# Nanobody variants against the Veg protein

The target is the Veg protein from Bacillota.

Target sequence: MKPKTSIDSIRMKLDSHLGKRIKVRANEGRKRISVKEGILENTYPSIFVIRLDDESGRAVTWSYIDVLTDSVQIQFLEEAQEVSADS

Starting nanobody, numbered sequentially along its chain: EVQLVESGGGLVQPGGSLTLSCAASGFTVSDYDMAWYRQAPGKKRELVAYIDYGGSTIYMDSVKGRFTISRDNAKNSVYLQMNSLRAEDTAVYYCAKLVLIDDEDILRYKIYWGQGTLVTVSS

The predicted pose of the binder on its target:
């Protein structure tokens, strides 16, 4: 069964990744790409929040509508490849 | 192949009304999410109104109660009824087809744009 809206699809996908690592890539125009990476901390009816991996530990927020309005791309990361087979 | 042709823009006084139309070809509008965006001079293009394939709508806060998005499947067209227009509504308005790309590791929209229609609200 298809979700009733694409926004619901976005939220449902994010809900299944709560507490996991995601990367949000936004094209700021021209040749500039903004990339934010961190842990998906919360999803709310209209927005989601990630906790950045950087030294600040800040949280940043996007609305689901931001995905509609920009060249915003959400990349779902499972885990860093730090669990190598001692490669 | 995908074409979106907007019409209905023009000059209108504050408080006035306009209806924008978007004629689509190359796809069936009722099968896709559709939206109106606008871009004022020197500003980013922003979502104004959105209608999903199931008929649910979303509006930006500043246009709620004043603008209505709708579609006419028989004419394969999407409309934006704009009432109580204000100077800040002045912009080029774009019709858009929205396709959600939901790959295993990536979630994003692909957006197909019309050429736009200018709305000027000025006394």
């Amino acid at each position: 069964m298809k979700p009733k809206t694409s926004i619901d699809s976005i939220r449902m996908k994010l809900d299944s990744h709560l507490g996991k690592r995601i990367k949000v890539r936004a094209n700021e125009g021209r040749k500039r790409i903004s990339v934010k990476e961190g842990i998906l901390e919360n999803t709310y009816p209209s927005i989601f929040v990630i906790r950045l991996d950087d030294e600040s530990g800040r949280a940043v927020t996007w609305s689901y509508i931001d995905v509609l309005t920009d060249s915003v791309q959400i990349q779902f990361l499972e885990e860093a490849q730090e669990v190598s087979a001692d490669s | 192949e995908v074409q979106l042709v907007e019409s209905g823009g023009g000059l209108v006084q504050p408080g006035g009304s306009l209806t924008l139309s978007c004629a689509a070809s190359g796809f069936t509008v009722s099968d896709y999410d559709m939206a109106w965006y606008r871009q004022a001079p020197g500003k980013k293009r922003e979502l104004v109104a959105y209608i999903d394939y199931g008929g649910s709508t979303i509006y930006m806060d500043s246009v709620k109660g004043r603008f209505t998005i709708s579609r006419d499947n028989a004419k394969n067209s999407v409309y934006l009824q704009m009432n109580s227009l204000r100077a800040e509504d002045t912009a080029v308005y774009y019709c858009a087809k929205l396709v959600l790309i939901d790959d295993e590791d990536i979630l994003r929209y692909k957006i197909y744009w019309g050429q736009g229609t200018l709305v000027t609200v000025s006394s």

All structures and outcomes here are computed predictions, and none has been checked by experiment.

## The binding loops and the target's N-terminal region

Q: With D to L at position 52 and Y to H at position 109, is the binder a weaker or stronger partner for the target?

A: Weaker, the prediction says, than the starting design, which is the initial baseline. There, D52 in the binder's CDR2 loop rests against target T5, while Y109 in CDR3 lies across target S6, I10, V67 and L68. The variant has no reliable bound structure. A smaller, more polar histidine may cover that largely hydrophobic patch poorly, but either mutation could be responsible.

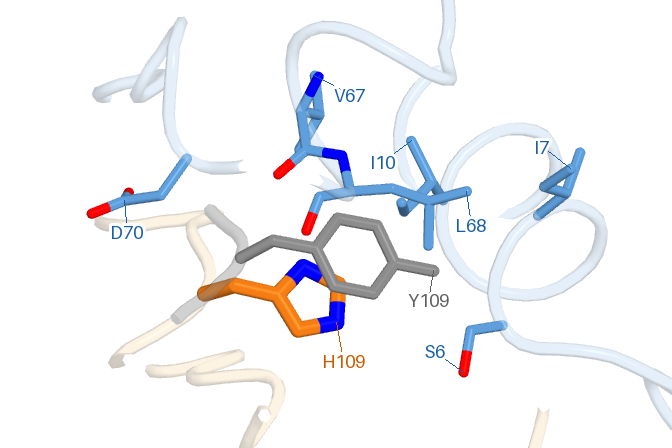
Y to H at position 109, with the old side chain gray, the new one orange, and target S6, I7, I10, V67, L68 and D70 blue. Dashes in these pictures mark polar contacts in a single prediction; the text goes by what most predictions agree on, which may be fewer bonds.

Q: Is binding enhanced by L to Y at position 107 together with I to F at position 111?

A: No, predicted binding is greatly diminished. Binder L107 nestles among target I10, K13, I74 and F76 and forms a backbone hydrogen bond with I74, whereas binder I111 only grazes target L68. The variant cannot be placed with confidence. Crowding at 107 is a plausible cause, though the mutations are not separated.

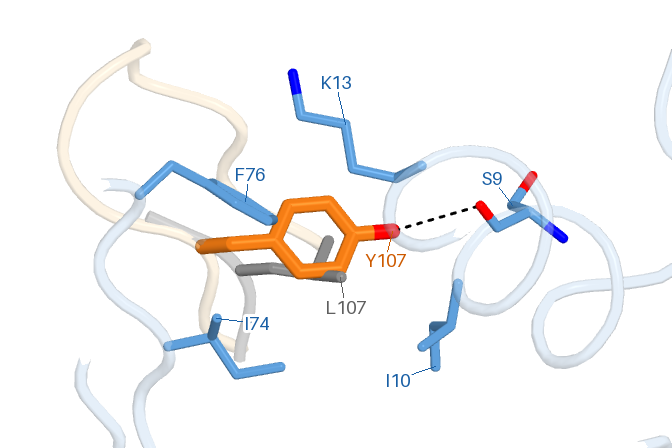
L to Y at position 107, among target S9, I10, K13, I74 and F76.

Q: Would the nanobody bind better or worse after D to Q at position 33 and Y to W at position 53?

A: Worse, as modelled. In the baseline, D33 in CDR1 hydrogen-bonds to target S6, and Y53 in CDR2 leans on target K2 while bonding to the backbone of P3. Larger side chains might disturb these bonds, but no dependable pose is available to show it.

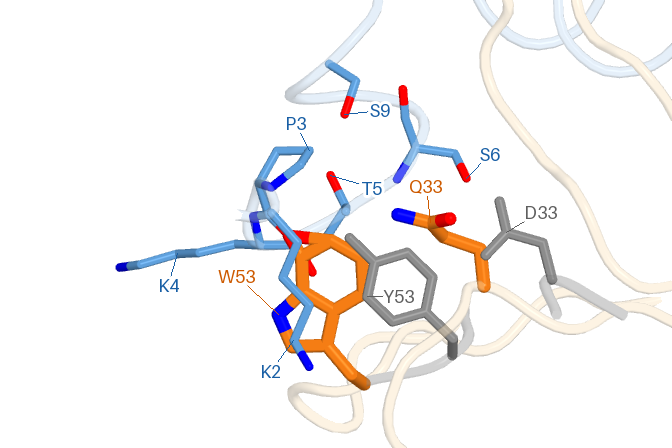
Y to W at position 53 and D to Q at position 33, with target K2 through S6 and S9.

Q: True or false: with D to N at position 31 and I to F at position 58, the binder no longer binds as well as the baseline.

A: True, it is predicted to bind far less well. Binder D31 has no lasting contact with the target, while I58 in CDR2 meets target I65. That makes the bulky ring at 58 the likelier suspect, although the variant's placement is too uncertain to confirm this.

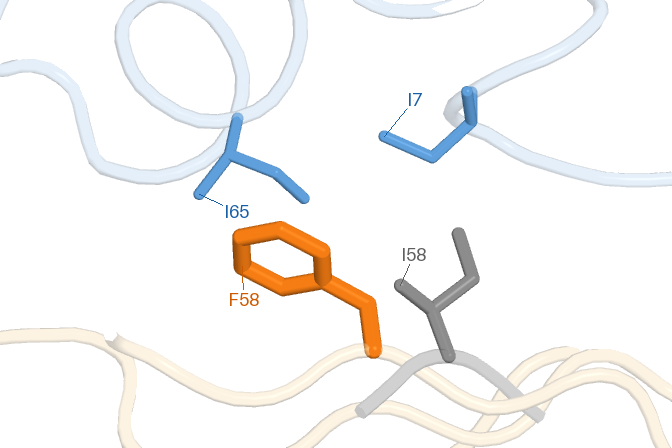
I to F at position 58, with target I7 and I65.

Q: Does L to Y at position 100 make a weaker or stronger partner?

A: Much weaker, by prediction. L100 in CDR3 sits against S6 and I10 on a target helix, and this mutation alone leaves no convincing complex. The space probably suits a compact aliphatic side chain better than a long aromatic one.

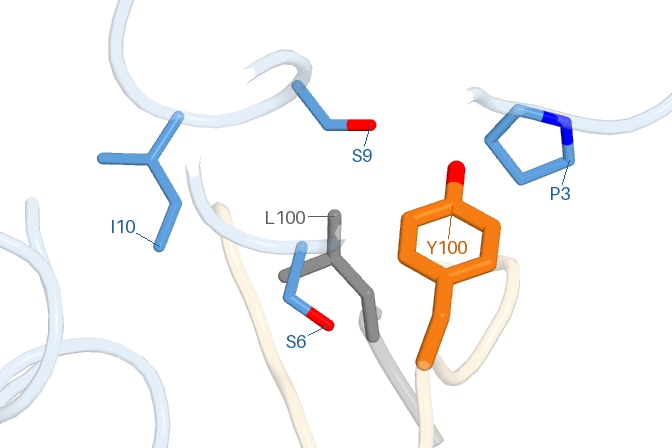
L to Y at position 100, with target P3, S6, S9 and I10.

## The target's strand and the edge of CDR2

Q: Is binding enhanced by combining S to A at position 56, I to Y at position 106 and L to I at position 107?

A: No, it is computed to be diminished. Binder S56 makes no steady contact, I106 only brushes the target strand from Q73 to F76, and L107 fits between that strand and the helix carrying I10. Isoleucine branches closer to the backbone and may fit there less well, but the variant has no trustworthy pose and the cause stays open.

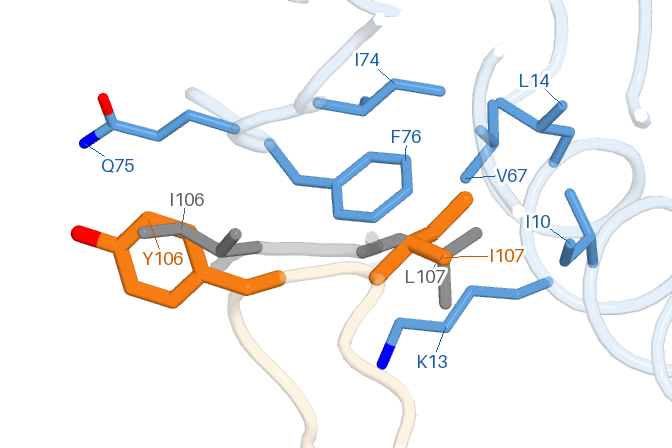
L to I at position 107 and I to Y at position 106, with target I10, K13, L14, V67 and I74 through F76.

Q: Would binding be better or worse after S to A at position 56 alone?

A: Worse, according to the prediction. This CDR2 serine has no stable partner on the target, yet the pose becomes uncertain without it, so contacts do not explain the result. The previous variant's decline therefore cannot simply be blamed on position 107.

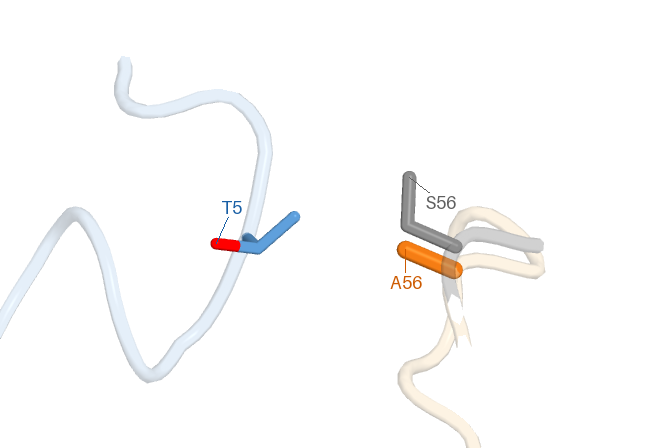
S to A at position 56, with target T5.

## The patch around target L68

Q: True or false: D to E at position 102 and Y to F at position 109 leave the nanobody binding less well than the baseline.

A: True, modelled binding falls. Binder D102 forms a salt bridge with target K13, whereas the longer E102 merely lies against it. F109 keeps the tyrosine's packing partners. Elsewhere, binder L98 gains contact with target L68, but in the framework Y37 loses its hydrogen bond to the L68 backbone and L47 leaves target I65. The lost salt bridge may matter, though neither mutation is tested alone.

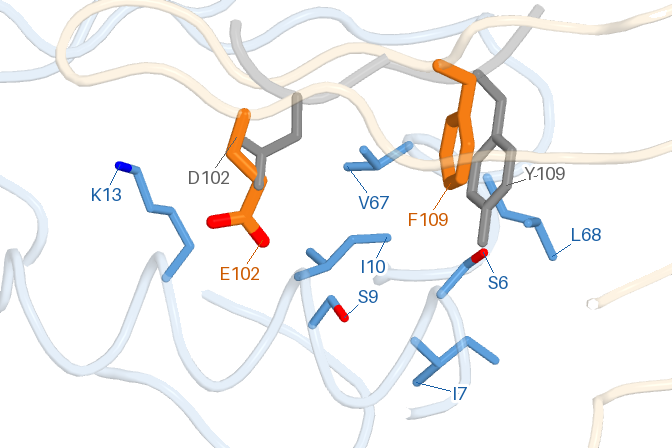
Y to F at position 109 and D to E at position 102, with target residues including S6, I10, K13, V67 and L68.

Q: Is the variant with Y to H at position 50 and R to Q at position 108 a weaker or stronger partner?

A: Weaker, it appears from the model. Y50 in CDR2 touches target I7 and L68, but histidine reaches only L68. Binder Q108 retains the arginine's contact with target Q73. Binder D52 gains a bond to the backbone of target S6, while the Y37 bond and L47 contact again disappear and L100 parts from target I10. Reduced hydrophobic packing could explain the decline.

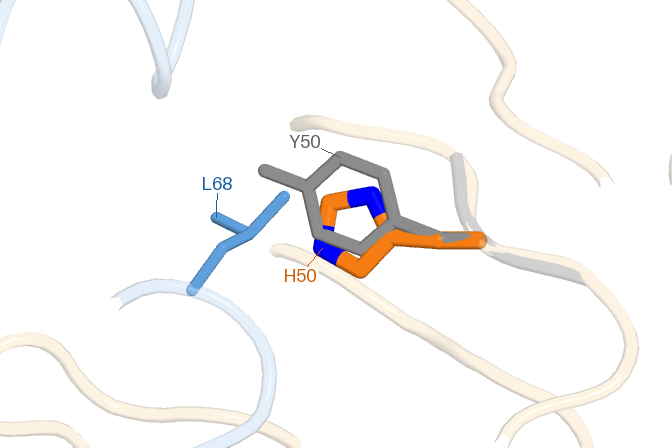
Y to H at position 50 beside target L68, with the old binder laid onto the new pose.

Q: Is binding enhanced by Y to T at position 109?

A: Yes, predicted binding is greatly enhanced, and this variant becomes the baseline. Threonine gives up the ring's broad coverage but hydrogen-bonds to the backbone of target V67 and L68 and sits against L68 and D70. Nearby, binder R108 gains a salt bridge with target D70, L107 reaches target V67, and I106 meets target Q75.

A short side chain with a hydroxyl probably satisfies backbone groups near the end of the target helix while letting CDR3 settle closer. The framework's Y37 bond and L47 contact with target I65 vanish here too, so neither seems essential.

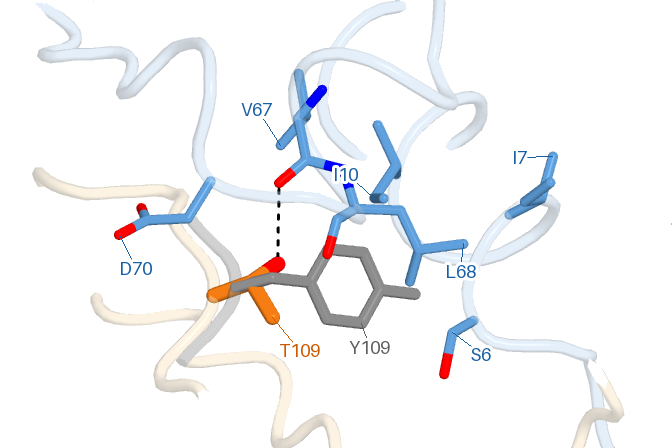
Y to T at position 109, with target S6, I7, I10, V67, L68 and D70.

## The CDR3 tip and its flanks

Q: Would the nanobody bind better or worse after D to I at position 105?

A: Neither, binding is expected to be similar, and the baseline stands. Position 105 pairs with target F76 through a backbone hydrogen bond, which either residue can supply. Binder Y53 picks up contact with target K4, while binder E104 comes near the like-charged target E78.

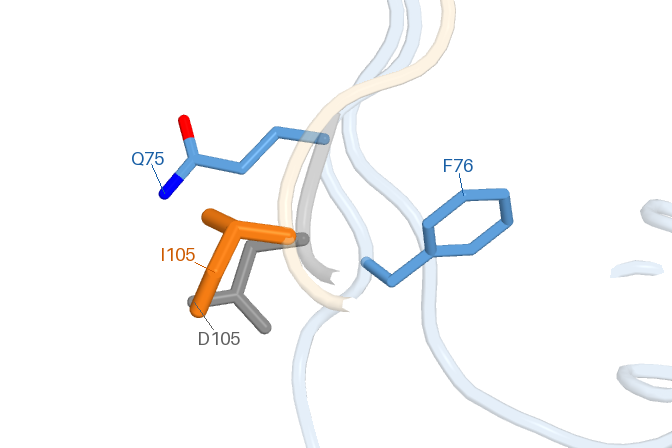
D to I at position 105, with target Q75 and F76.

Q: True or false: with E to P at position 104, D to I at position 105 and I to H at position 111, binding falls short of the baseline.

A: False, it is predicted to bind better, and all three mutations carry forward. Binder P104, like the glutamate, only skims the target. I105 keeps the bond to target F76 and adds packing against A80. Position 111 shifts from target D70 to T69, and binder I58 loses touch with target I65.

Proline may stiffen the loop, and it removes a negative charge near target E78. Since I105 alone changes little, the gain presumably needs at least one of the other mutations.

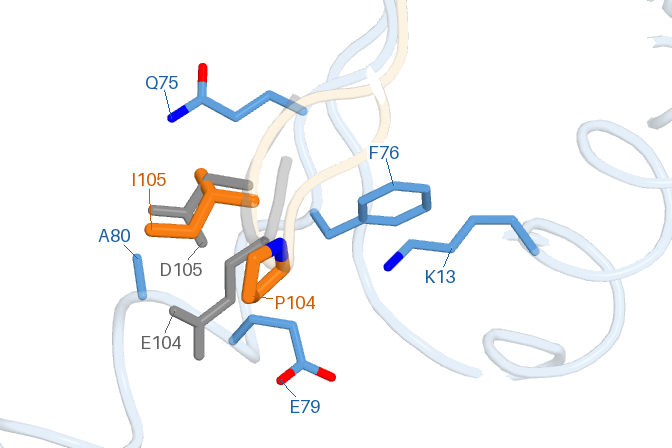
D to I at position 105 and E to P at position 104, with target K13, Q75, F76, E79 and A80.

Q: Does L to Q at position 100 give a weaker or stronger partner?

A: Weaker, the computation suggests. Glutamine still touches target S6 and I10, but binder D102 loses its salt bridge to target K13 and I105 leaves target A80. New contacts with target K4, L14 and the S6 backbone do not compensate. Taken with the tyrosine result, this suggests that position 100 needs both moderate size and hydrophobicity.

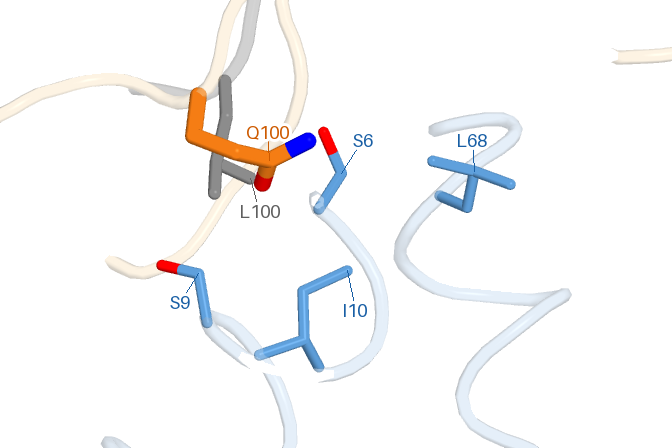
L to Q at position 100, with target S6, S9, I10 and L68.

Q: Is binding enhanced by D to N at position 52, P to E at position 104 and R to K at position 108?

A: No, it is diminished in the prediction. Binder K108 stays against target Q73 but lacks the salt bridge to D70, perhaps because lysine has less reach than arginine. Binder N52 loosens the contact with target T5, E104 remains peripheral, and I105 slips off target A80. Any of the three mutations may contribute.

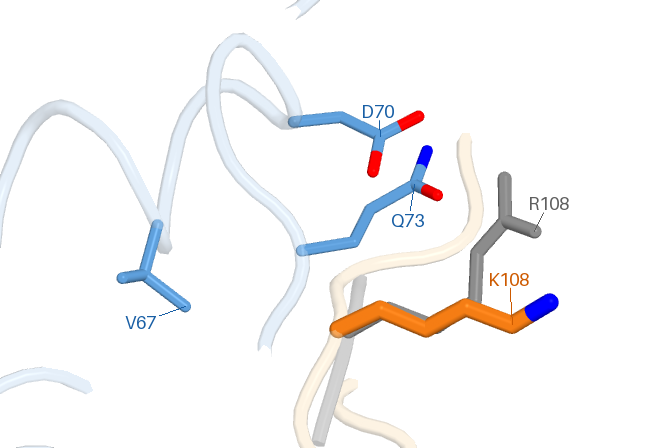
R to K at position 108, with target V67, D70 and Q73.

Q: Would binding be better or worse after I to L at position 105?

A: Neither, the modelled result is about the same, so I105 stays. Leucine preserves the backbone bond to target F76 and drops the contact with A80, which suggests that this contact counts for little.

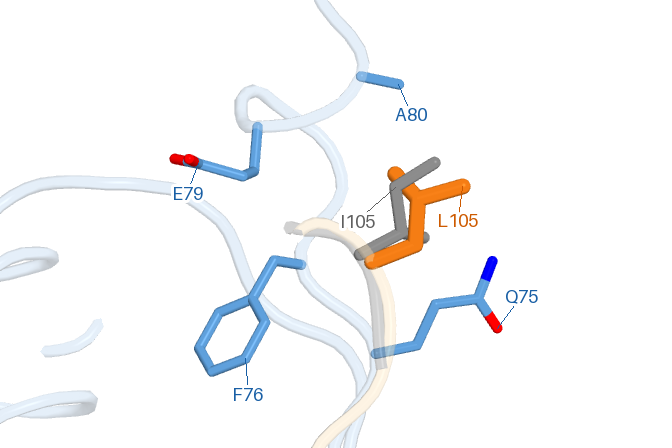
I to L at position 105, with target Q75, F76, E79 and A80.

## CDR2 and the polar contacts of CDR3

Q: True or false: with D to S at position 52, the binder no longer binds as well as the baseline.

A: False, it is expected to bind about as well, and D52 is kept. Both side chains rest against target T5, so the negative charge seems unnecessary here.

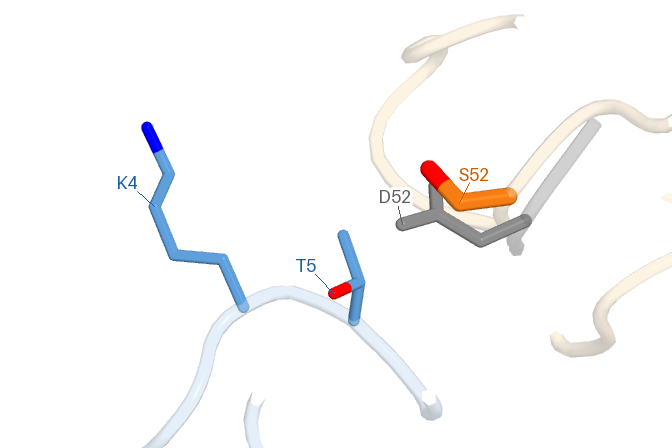
D to S at position 52, with target K4 and T5.

Q: With Y to F at position 50 and R to H at position 108, is the binder a weaker or stronger partner?

A: Weaker, as computed. Binder F50 keeps the contact with target L68, while H108 holds on to target Q73 but loses the salt bridge to D70. Added contacts at target K4, S6 and I65 do not rescue it. Histidine is short and mostly uncharged, so the missing bridge is again a likely cause, though it is not isolated.

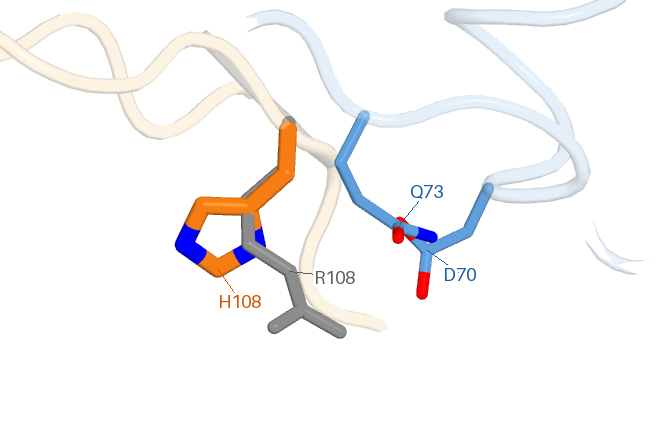
R to H at position 108, with target D70 and Q73.

Q: Is binding enhanced by Y to D at position 53 and D to R at position 103?

A: Yes, it is predicted to be enhanced, and both mutations join the baseline. By now binder Y53 only grazes target P3, and D53 is similarly loose beside target K4. Position 103 bonds to target K13 through its own backbone either way, and binder I58 regains target I65. These contacts do not clearly explain the gain. Aspartate may suit the lysine-bearing N-terminus of the target, but neither mutation can be credited alone.

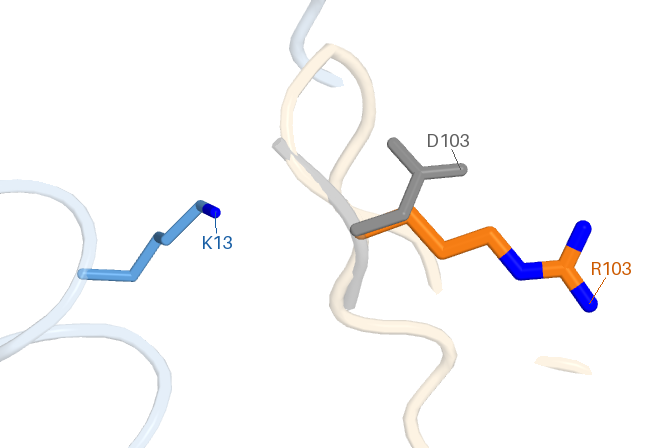
D to R at position 103, with target K13.

Q: Would the nanobody bind better or worse after T to K at position 109?

A: Far worse, the model indicates, so T109 stays. Threonine bonds to the backbone of target V67 and L68, and its own backbone bonds to target D70. With lysine, no credible pose emerges. A long, charged side chain probably cannot fit where the small hydroxyl does.

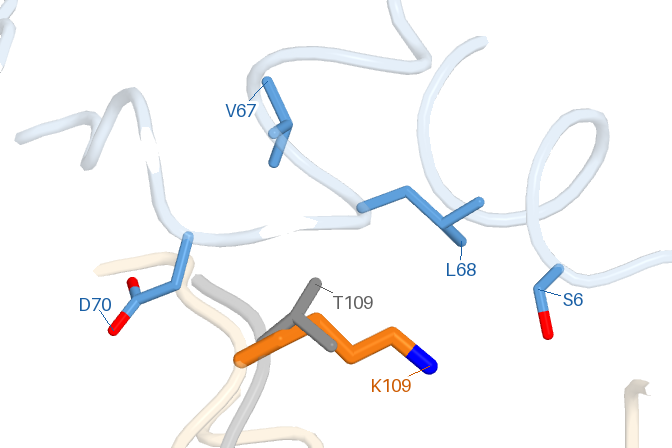
T to K at position 109, with target S6, V67, L68 and D70.

## The interface as a whole

The best design carries D53, R103, P104, I105, T109 and H111. It has a confidently modelled interface and is predicted to bind far better than the start.

Its sequence: EVQLVESGGGLVQPGGSLTLSCAASGFTVSDYDMAWYRQAPGKKRELVAYIDDGGSTIYMDSVKGRFTISRDNAKNSVYLQMNSLRAEDTAVYYCAKLVLIDRPIILRTKHYWGQGTLVTVSS

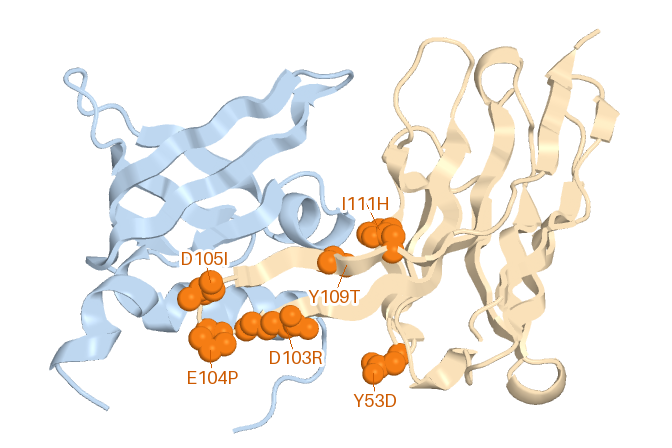
The whole final complex, with the target pale blue, the binder pale orange and side chains that differ from the start as orange spheres.

The predictions favor an interface carried by CDR3. The clearest preference is threonine at 109, small and able to hydrogen-bond to the target backbone at V67 and L68. Leucines at 100 and 107 cover the hydrophobic surface around target I10, while D102 and R108 form salt bridges with target K13 and D70. Binder positions 105 and 107 pair with the target strand through their backbones, and 105 tolerates several side chains. Outside CDR3, binder D33 bonds to target S6, and L47, Y50 and I58 meet target T69, L68 and I65, respectively.

The predictions disfavor tyrosine or glutamine at 100, lysine or a ring at 109, and alanine at 56. With less certainty, because those mutations come in combinations, they also argue against aromatic bulk at 58 and 107 and against giving up either salt bridge.